Side-chain changes in a minibinder against a Psittacicella YqcC-like protein

The site on this YqcC-like domain-containing protein from Psittacicella posed a mixed chemical problem. A binder had to cover aromatic and aliphatic side chains spread over helices and loops, while accommodating the charged groups and exposed backbone between them. All structures and outcomes here were computed, with each design judged by its predicted interface and none by experiment.

Target sequence: MSNLKQQITQHLEKTKDFLHQSPQFDTQNLTVEQRQYKEPFGIDQMKPEQWLSHIYIDYALLALASEQYDVFQSIDGFTYFFEYSWRNQSHPDYVEAISLIREYEQLIKTFIAQQNKK

Starting 88-residue minibinder: MEASEIVKLLRRKDLSEEEREELKKLAKRYKAGFLRIHDPFEKFFNEARKEVEKEIKDPESEEERRKAREKIMEKALKMFREYMKKNQ

In the starting model, binder helix 1 lay against the target helix around L62. Helix 2 ran past target Y59 and between the loops carrying P40 and D76, and helix 3 covered target Y80, F81 and Y84. All mutations were in the binder, and the starting design served as the first lead.

1. Y30A and E70L gave a better predicted binder than the start. In helix 2, alanine replaced ring packing on target Y59 with a backbone hydrogen bond, and binder K31 settled against target Y59 and L62. In helix 3, leucine gave up the salt bridge to target R87 but lay against E83, Y84 and R87. Either change may have improved the fit, and both were carried forward in the current lead.

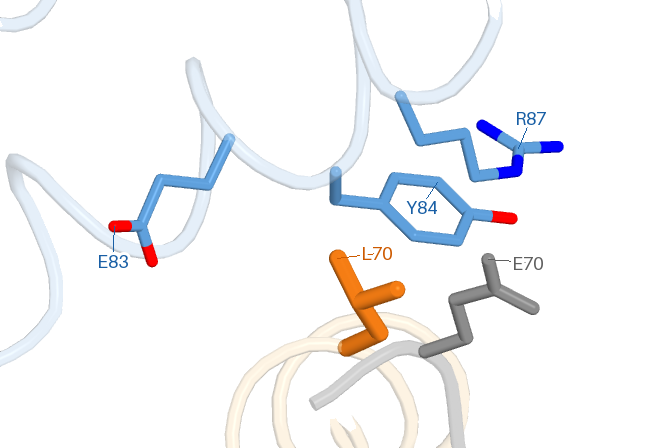
E70L beside target E83, Y84 and R87, with the old side chain gray, the new one orange and target residues blue. Each close-up shows one of several predicted models, with close polar atoms joined by dashes; the discussion ignores those that don't recur across predictions.

2. With K24R and A30G, computed binding went down. In helix 2, arginine added a salt bridge to target E67 and a hydrogen bond to the S66 backbone, while glycine retained the backbone bond to target Y59. These contacts did not explain the decline, although glycine may have destabilized the helix.

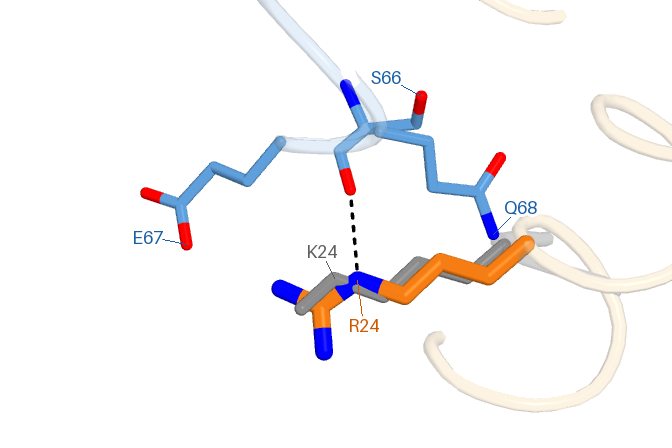
K24R with target S66, E67 and Q68.

3. A30H and H38Q left computed binding about level, and neither was kept. H30 added a hydrogen bond to target Y59. Further along helix 2, Q38 stayed against target P40 and W51, but exchanged a hydrogen bond to Y37 and packing on target F41 for a bond to that phenylalanine's backbone. Gains and losses may have cancelled.

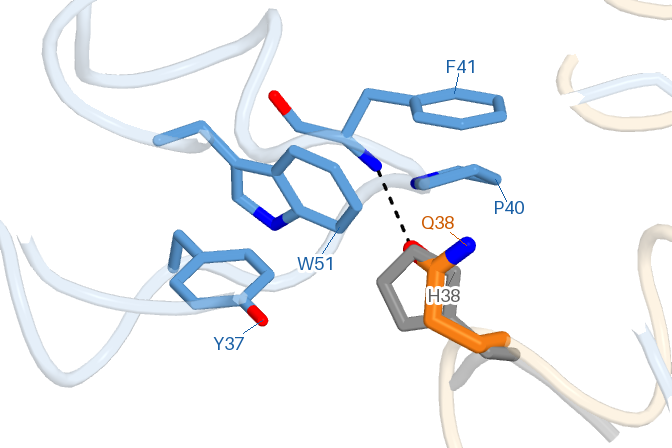
H38Q among target Y37, P40, F41 and W51.

4. K24N, E42S and L70I made little predicted difference, so the current lead stood. Asparagine lost packing on target S66 but preserved the backbone bond to Q68. Serine, in helix 2, bonded to the backbone of target S74 and D76, and isoleucine covered target Y84 and R87 without reaching E83. These positions appeared to tolerate some variation.

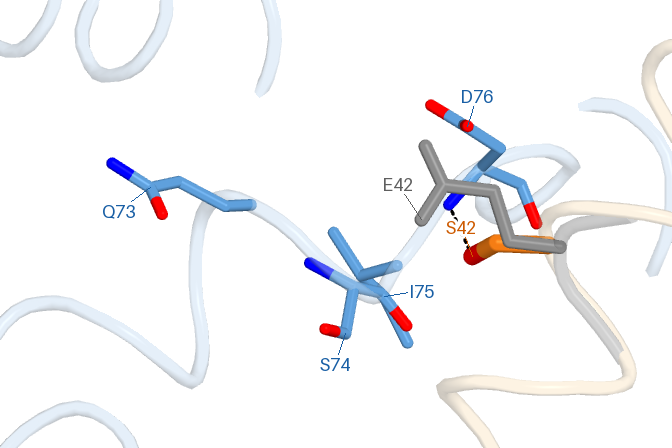
E42S beside target Q73, S74, I75 and D76.

5. The design carrying F41Y, R49E and I72R was a far poorer predicted binder. Tyrosine occupied the same place against target P40 and F41. However, E49 in helix 2 lost the salt bridge to target D76, and R72 in helix 3 lost the packing on target Y80. An acid near D76 or a partly buried hydroxyl could have been costly, but the effects were not separated.

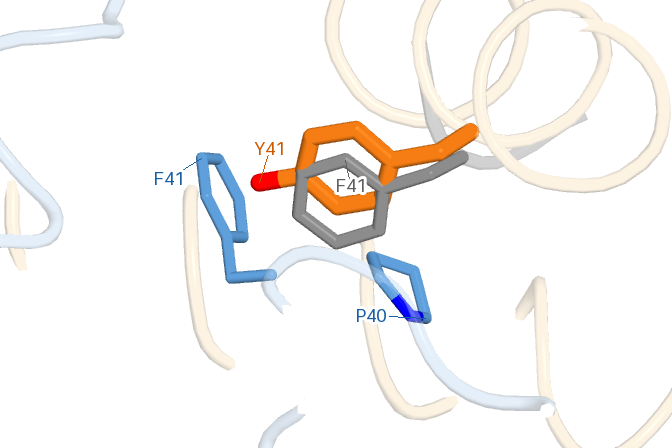
Binder F41Y against target P40 and F41.

6. H38Q, L70D and L77F raised computed binding. In helix 3, leucine 77 had touched target I43 and Y84, whereas phenylalanine spanned P40, I43 and F81. Q38 again bonded to the backbone of target F41, and binder D70 touched only target Y84. Better filling of a nonpolar patch by the ring was a plausible cause, though it was not tested alone. All three mutations joined Y30A in the current lead, with aspartate displacing the earlier L70.

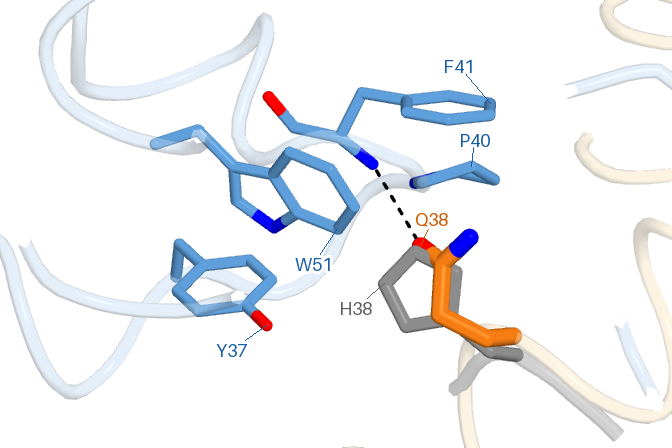
H38Q with target Y37, P40, F41 and W51.

7. A27G and A30Y were together expected to hurt. Removing the methyl group at position 27 in helix 2 nearly abolished its contact with target L62, and the restored tyrosine rested on target Y59 in place of the backbone bond. Binder A3 also lost target L62, suggesting a looser fit along this target helix.

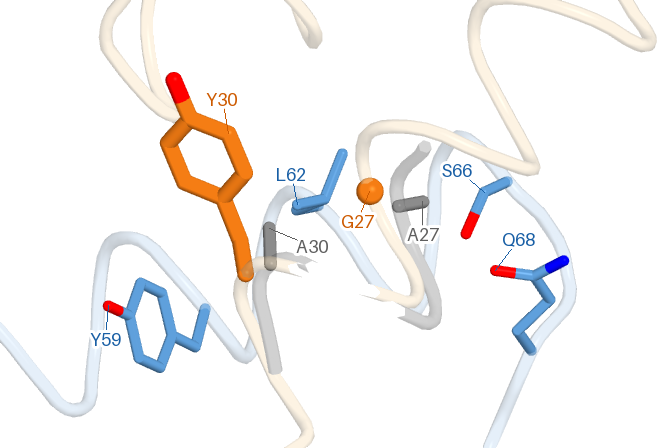
A27G and A30Y near target Y59, L62, S66 and Q68.

8. Computed binding fell sharply with F45Y, D70K and R81Y. F45 in helix 2 had covered target D76, G77 and Y80, but tyrosine lay against S74 instead. In helix 3, K70 lost contact with target Y84, and Y81 could not replace the salt bridge to target E39. Losses at several separate points probably added up.

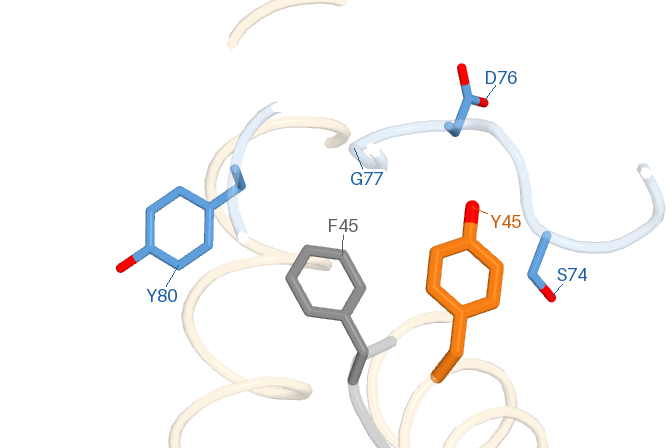
F45Y with target S74, D76, G77 and Y80.

9. L35F and F77D produced a much poorer predicted binder. F35 in helix 2 kept its contact with target D70 and added V71. Aspartate at 77, however, only grazed target I43, leaving P40 and F81 without the ring. A short, charged side chain on this nonpolar patch was the likelier cause, since burying a carboxylate strips away its water.

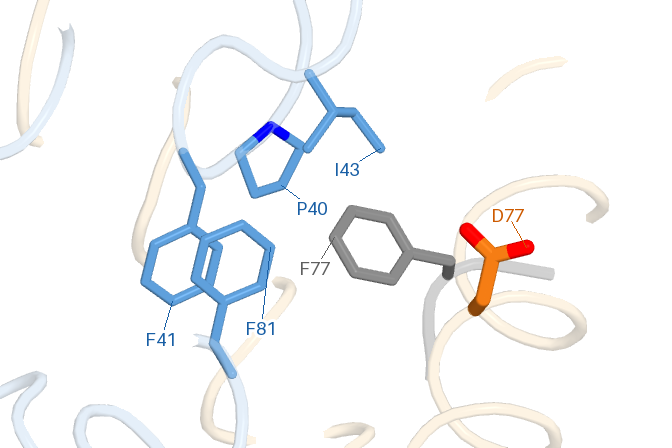
F77D near target P40, F41, I43 and F81.

10. K24I, F41K and F77Y were expected to hurt severely. I24 lost its contacts with target Q68. K41 left target P40 and bonded to the backbone of S74 and D76, while binder D39 and N46 lost their hydrogen bonds to that loop. Y77 moved from target P40, I43 and F81 to G77 and Y80. The surface around target P40 seemed ill suited to added polar groups.

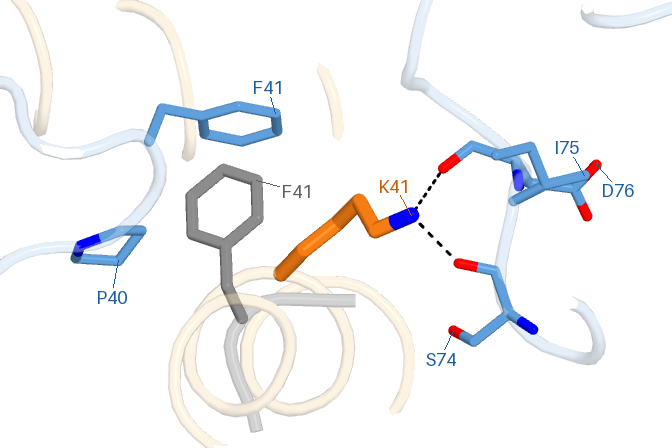
Binder F41K with target P40, F41, S74, I75 and D76.

11. After E42G and R49H, computed binding was essentially unchanged, and the current lead was retained. Glycine gave up the contacts with target S74 and D76, but also removed a negative charge close to D76, which may have compensated. Position 49 remained peripheral, brushing target Y80 instead of D76.

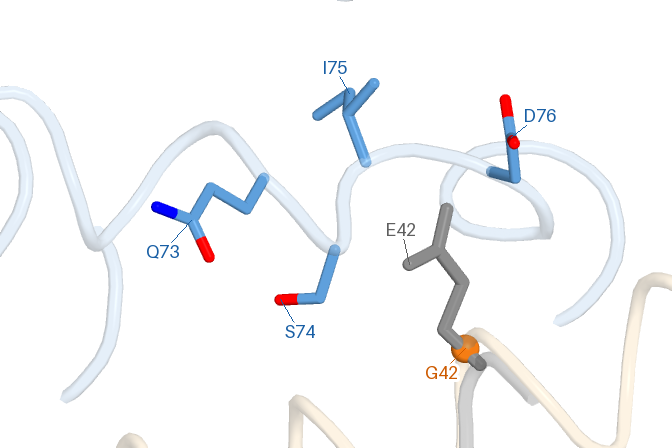
E42G beside target Q73, S74, I75 and D76.

12. K31Y, R49Q and R81E lowered computed binding greatly. Y31 packed broadly along the target helix and bonded to the A63 backbone, but forfeited the salt bridge to target D70. E81 abandoned target E39, as like charges would, and met Y80 and Y84 instead. Position 49 had little contact to lose, so the missing salt bridges were the more likely explanation.

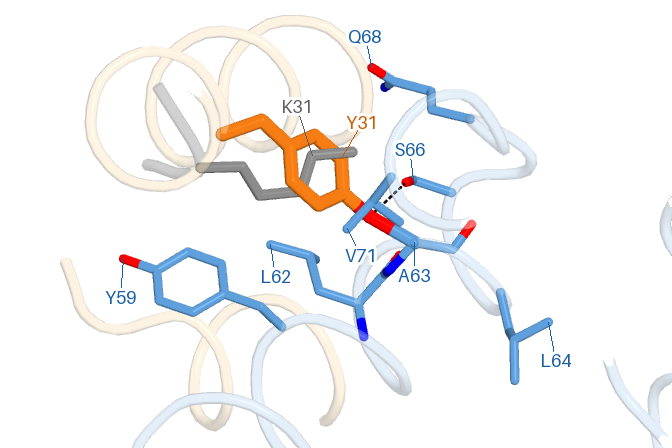
K31Y among target Y59, L62, A63, Q68 and V71.

13. A3S, F34Y and D70T gave a predicted binder comparable to the current lead and were not adopted. Serine in helix 1 kept only target Y59. Y34 in helix 2 lost target I55 but remained among W51, Y56, Y59 and V71, suggesting that this aromatic pocket could accept a hydroxyl. Threonine rested on target Y84 as aspartate had.

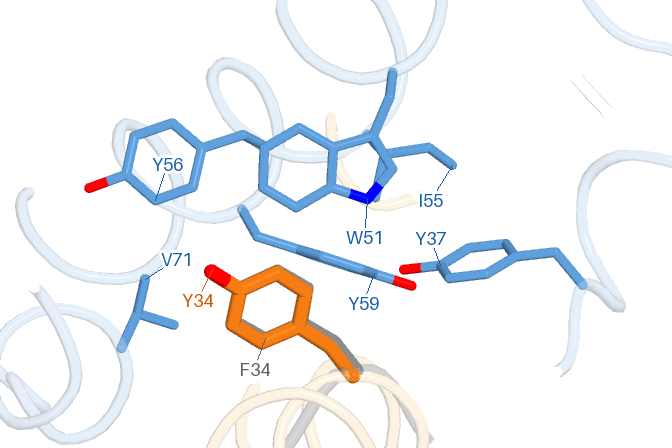
F34Y among target W51, I55, Y56, Y59 and V71.

14. The combination of R11F, K31R and F77I was a poorer predicted binder. In helix 1, F11 traded marginal contacts with target T9 and E13 for packing on A65. R31 preserved the salt bridge to target D70 but lost L62 and V71, and I77 reached only target I43. Reduced nonpolar coverage at 31 or 77 may have outweighed the new contact.

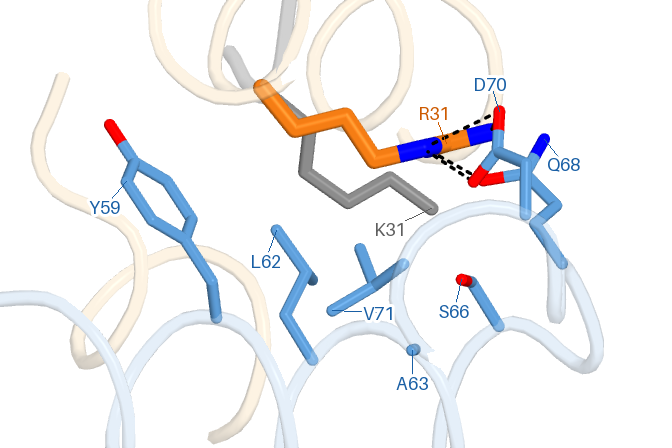
K31R with target Y59, L62, Q68, D70 and V71.

15. Computed binding went down with K31V and I37D. Valine still touched target L62 and V71 but could not pair with target D70. I37 in helix 2 had lain along the target loop from Y37 to P40, where aspartate made no lasting contact, perhaps being repelled by target E39. Either loss could have accounted for the result.

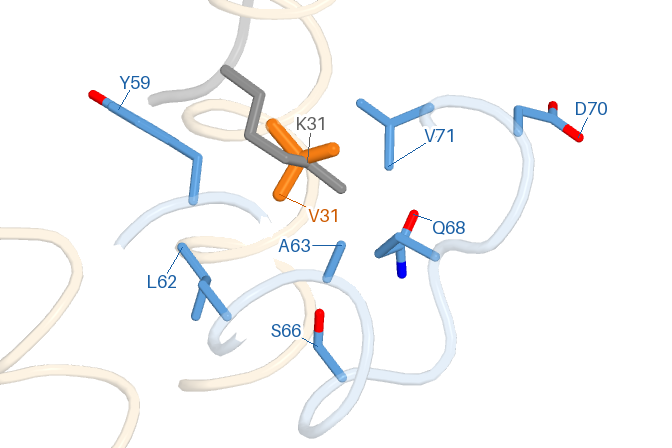
K31V with target L62, A63, Q68, D70 and V71.

16. I37T, R69Q and M73N made a far poorer predicted binder. Threonine hydrogen-bonded to target Y37 but no longer reached E39 or P40. In helix 3, Q69 lost target Y80, E83 and Y84, and N73 only brushed Y80 where methionine had lain across Y80, F81 and Y84. The shorter polar side chains probably left this aromatic surface poorly covered.

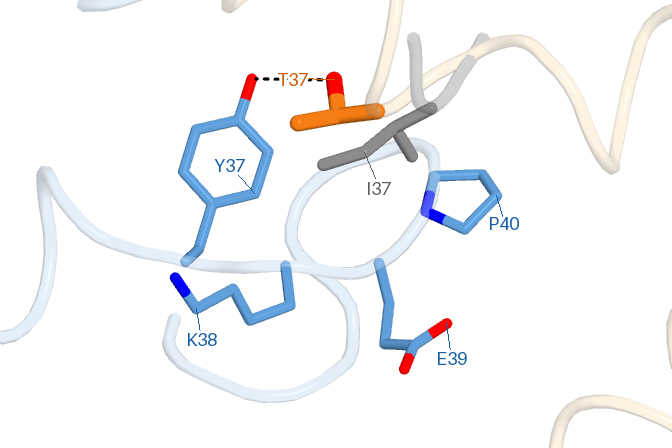
I37T along target Y37, K38, E39 and P40.

17. M73L and R81Y were expected to hurt greatly. Leucine, though nonpolar, sat against target D76 and G77, away from the aromatic residues that methionine had covered. Y81 touched target Y84 at the expense of the salt bridge to E39, and binder E74 lost its hold on target Y84. The pattern suggested that helix 3 had shifted.

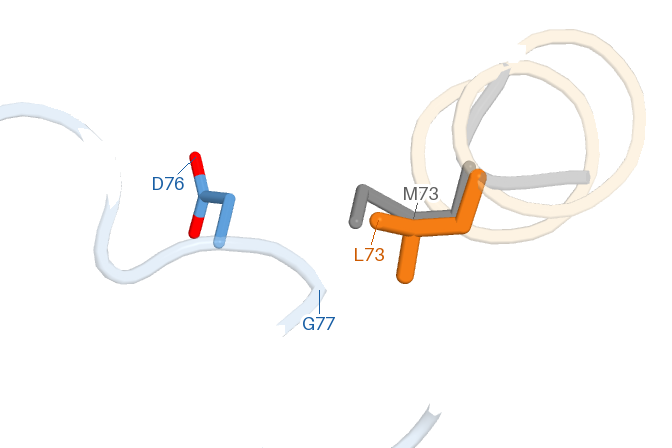
M73L near target D76 and G77, with the old binder laid onto the new pose.

The best design overall was design 6, which differed from the start by Y30A, H38Q, E70D and L77F. It was a far better predicted binder than the starting design, and its interface was modelled with confidence.

Final sequence: MEASEIVKLLRRKDLSEEEREELKKLAKRAKAGFLRIQDPFEKFFNEARKEVEKEIKDPESEEERRKARDKIMEKAFKMFREYMKKNQ

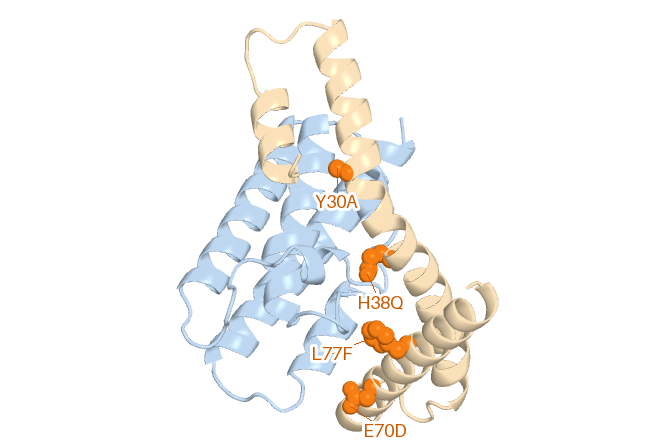
The whole final complex, with the target pale blue, the binder pale orange and the side chains that differ from the start as orange spheres.

Because mutations always came in groups, the preferences of individual positions remained inferences. The predictions favored nonpolar coverage of the target's P40 loop and the aromatic surface of Y80, F81 and Y84. The binder supplied this through isoleucine at 37, phenylalanines at 41, 45 and 77, and a long, flexible methionine at 73. An aromatic ring at binder position 34 filled the pocket by target W51, and small or aliphatic side chains at 3, 6, 7 and 27 lined target L62.

Around this core, the predictions favored binder K31 and R81 opposite target D70 and E39, since every design that replaced either fared worse. Alanine at 30 and glutamine at 38 provided hydrogen bonds involving backbone atoms, whereas binder positions 42 and 70 accepted varied side chains. The changes to avoid, on this computed evidence, were glycine at binder positions 27 or 30, loss of positive charge at 31 or 81, shorter side chains at 73 or 77, and polar or charged groups at 37, 41, 45, 73 or 77, including even a tyrosine hydroxyl on those three phenylalanines.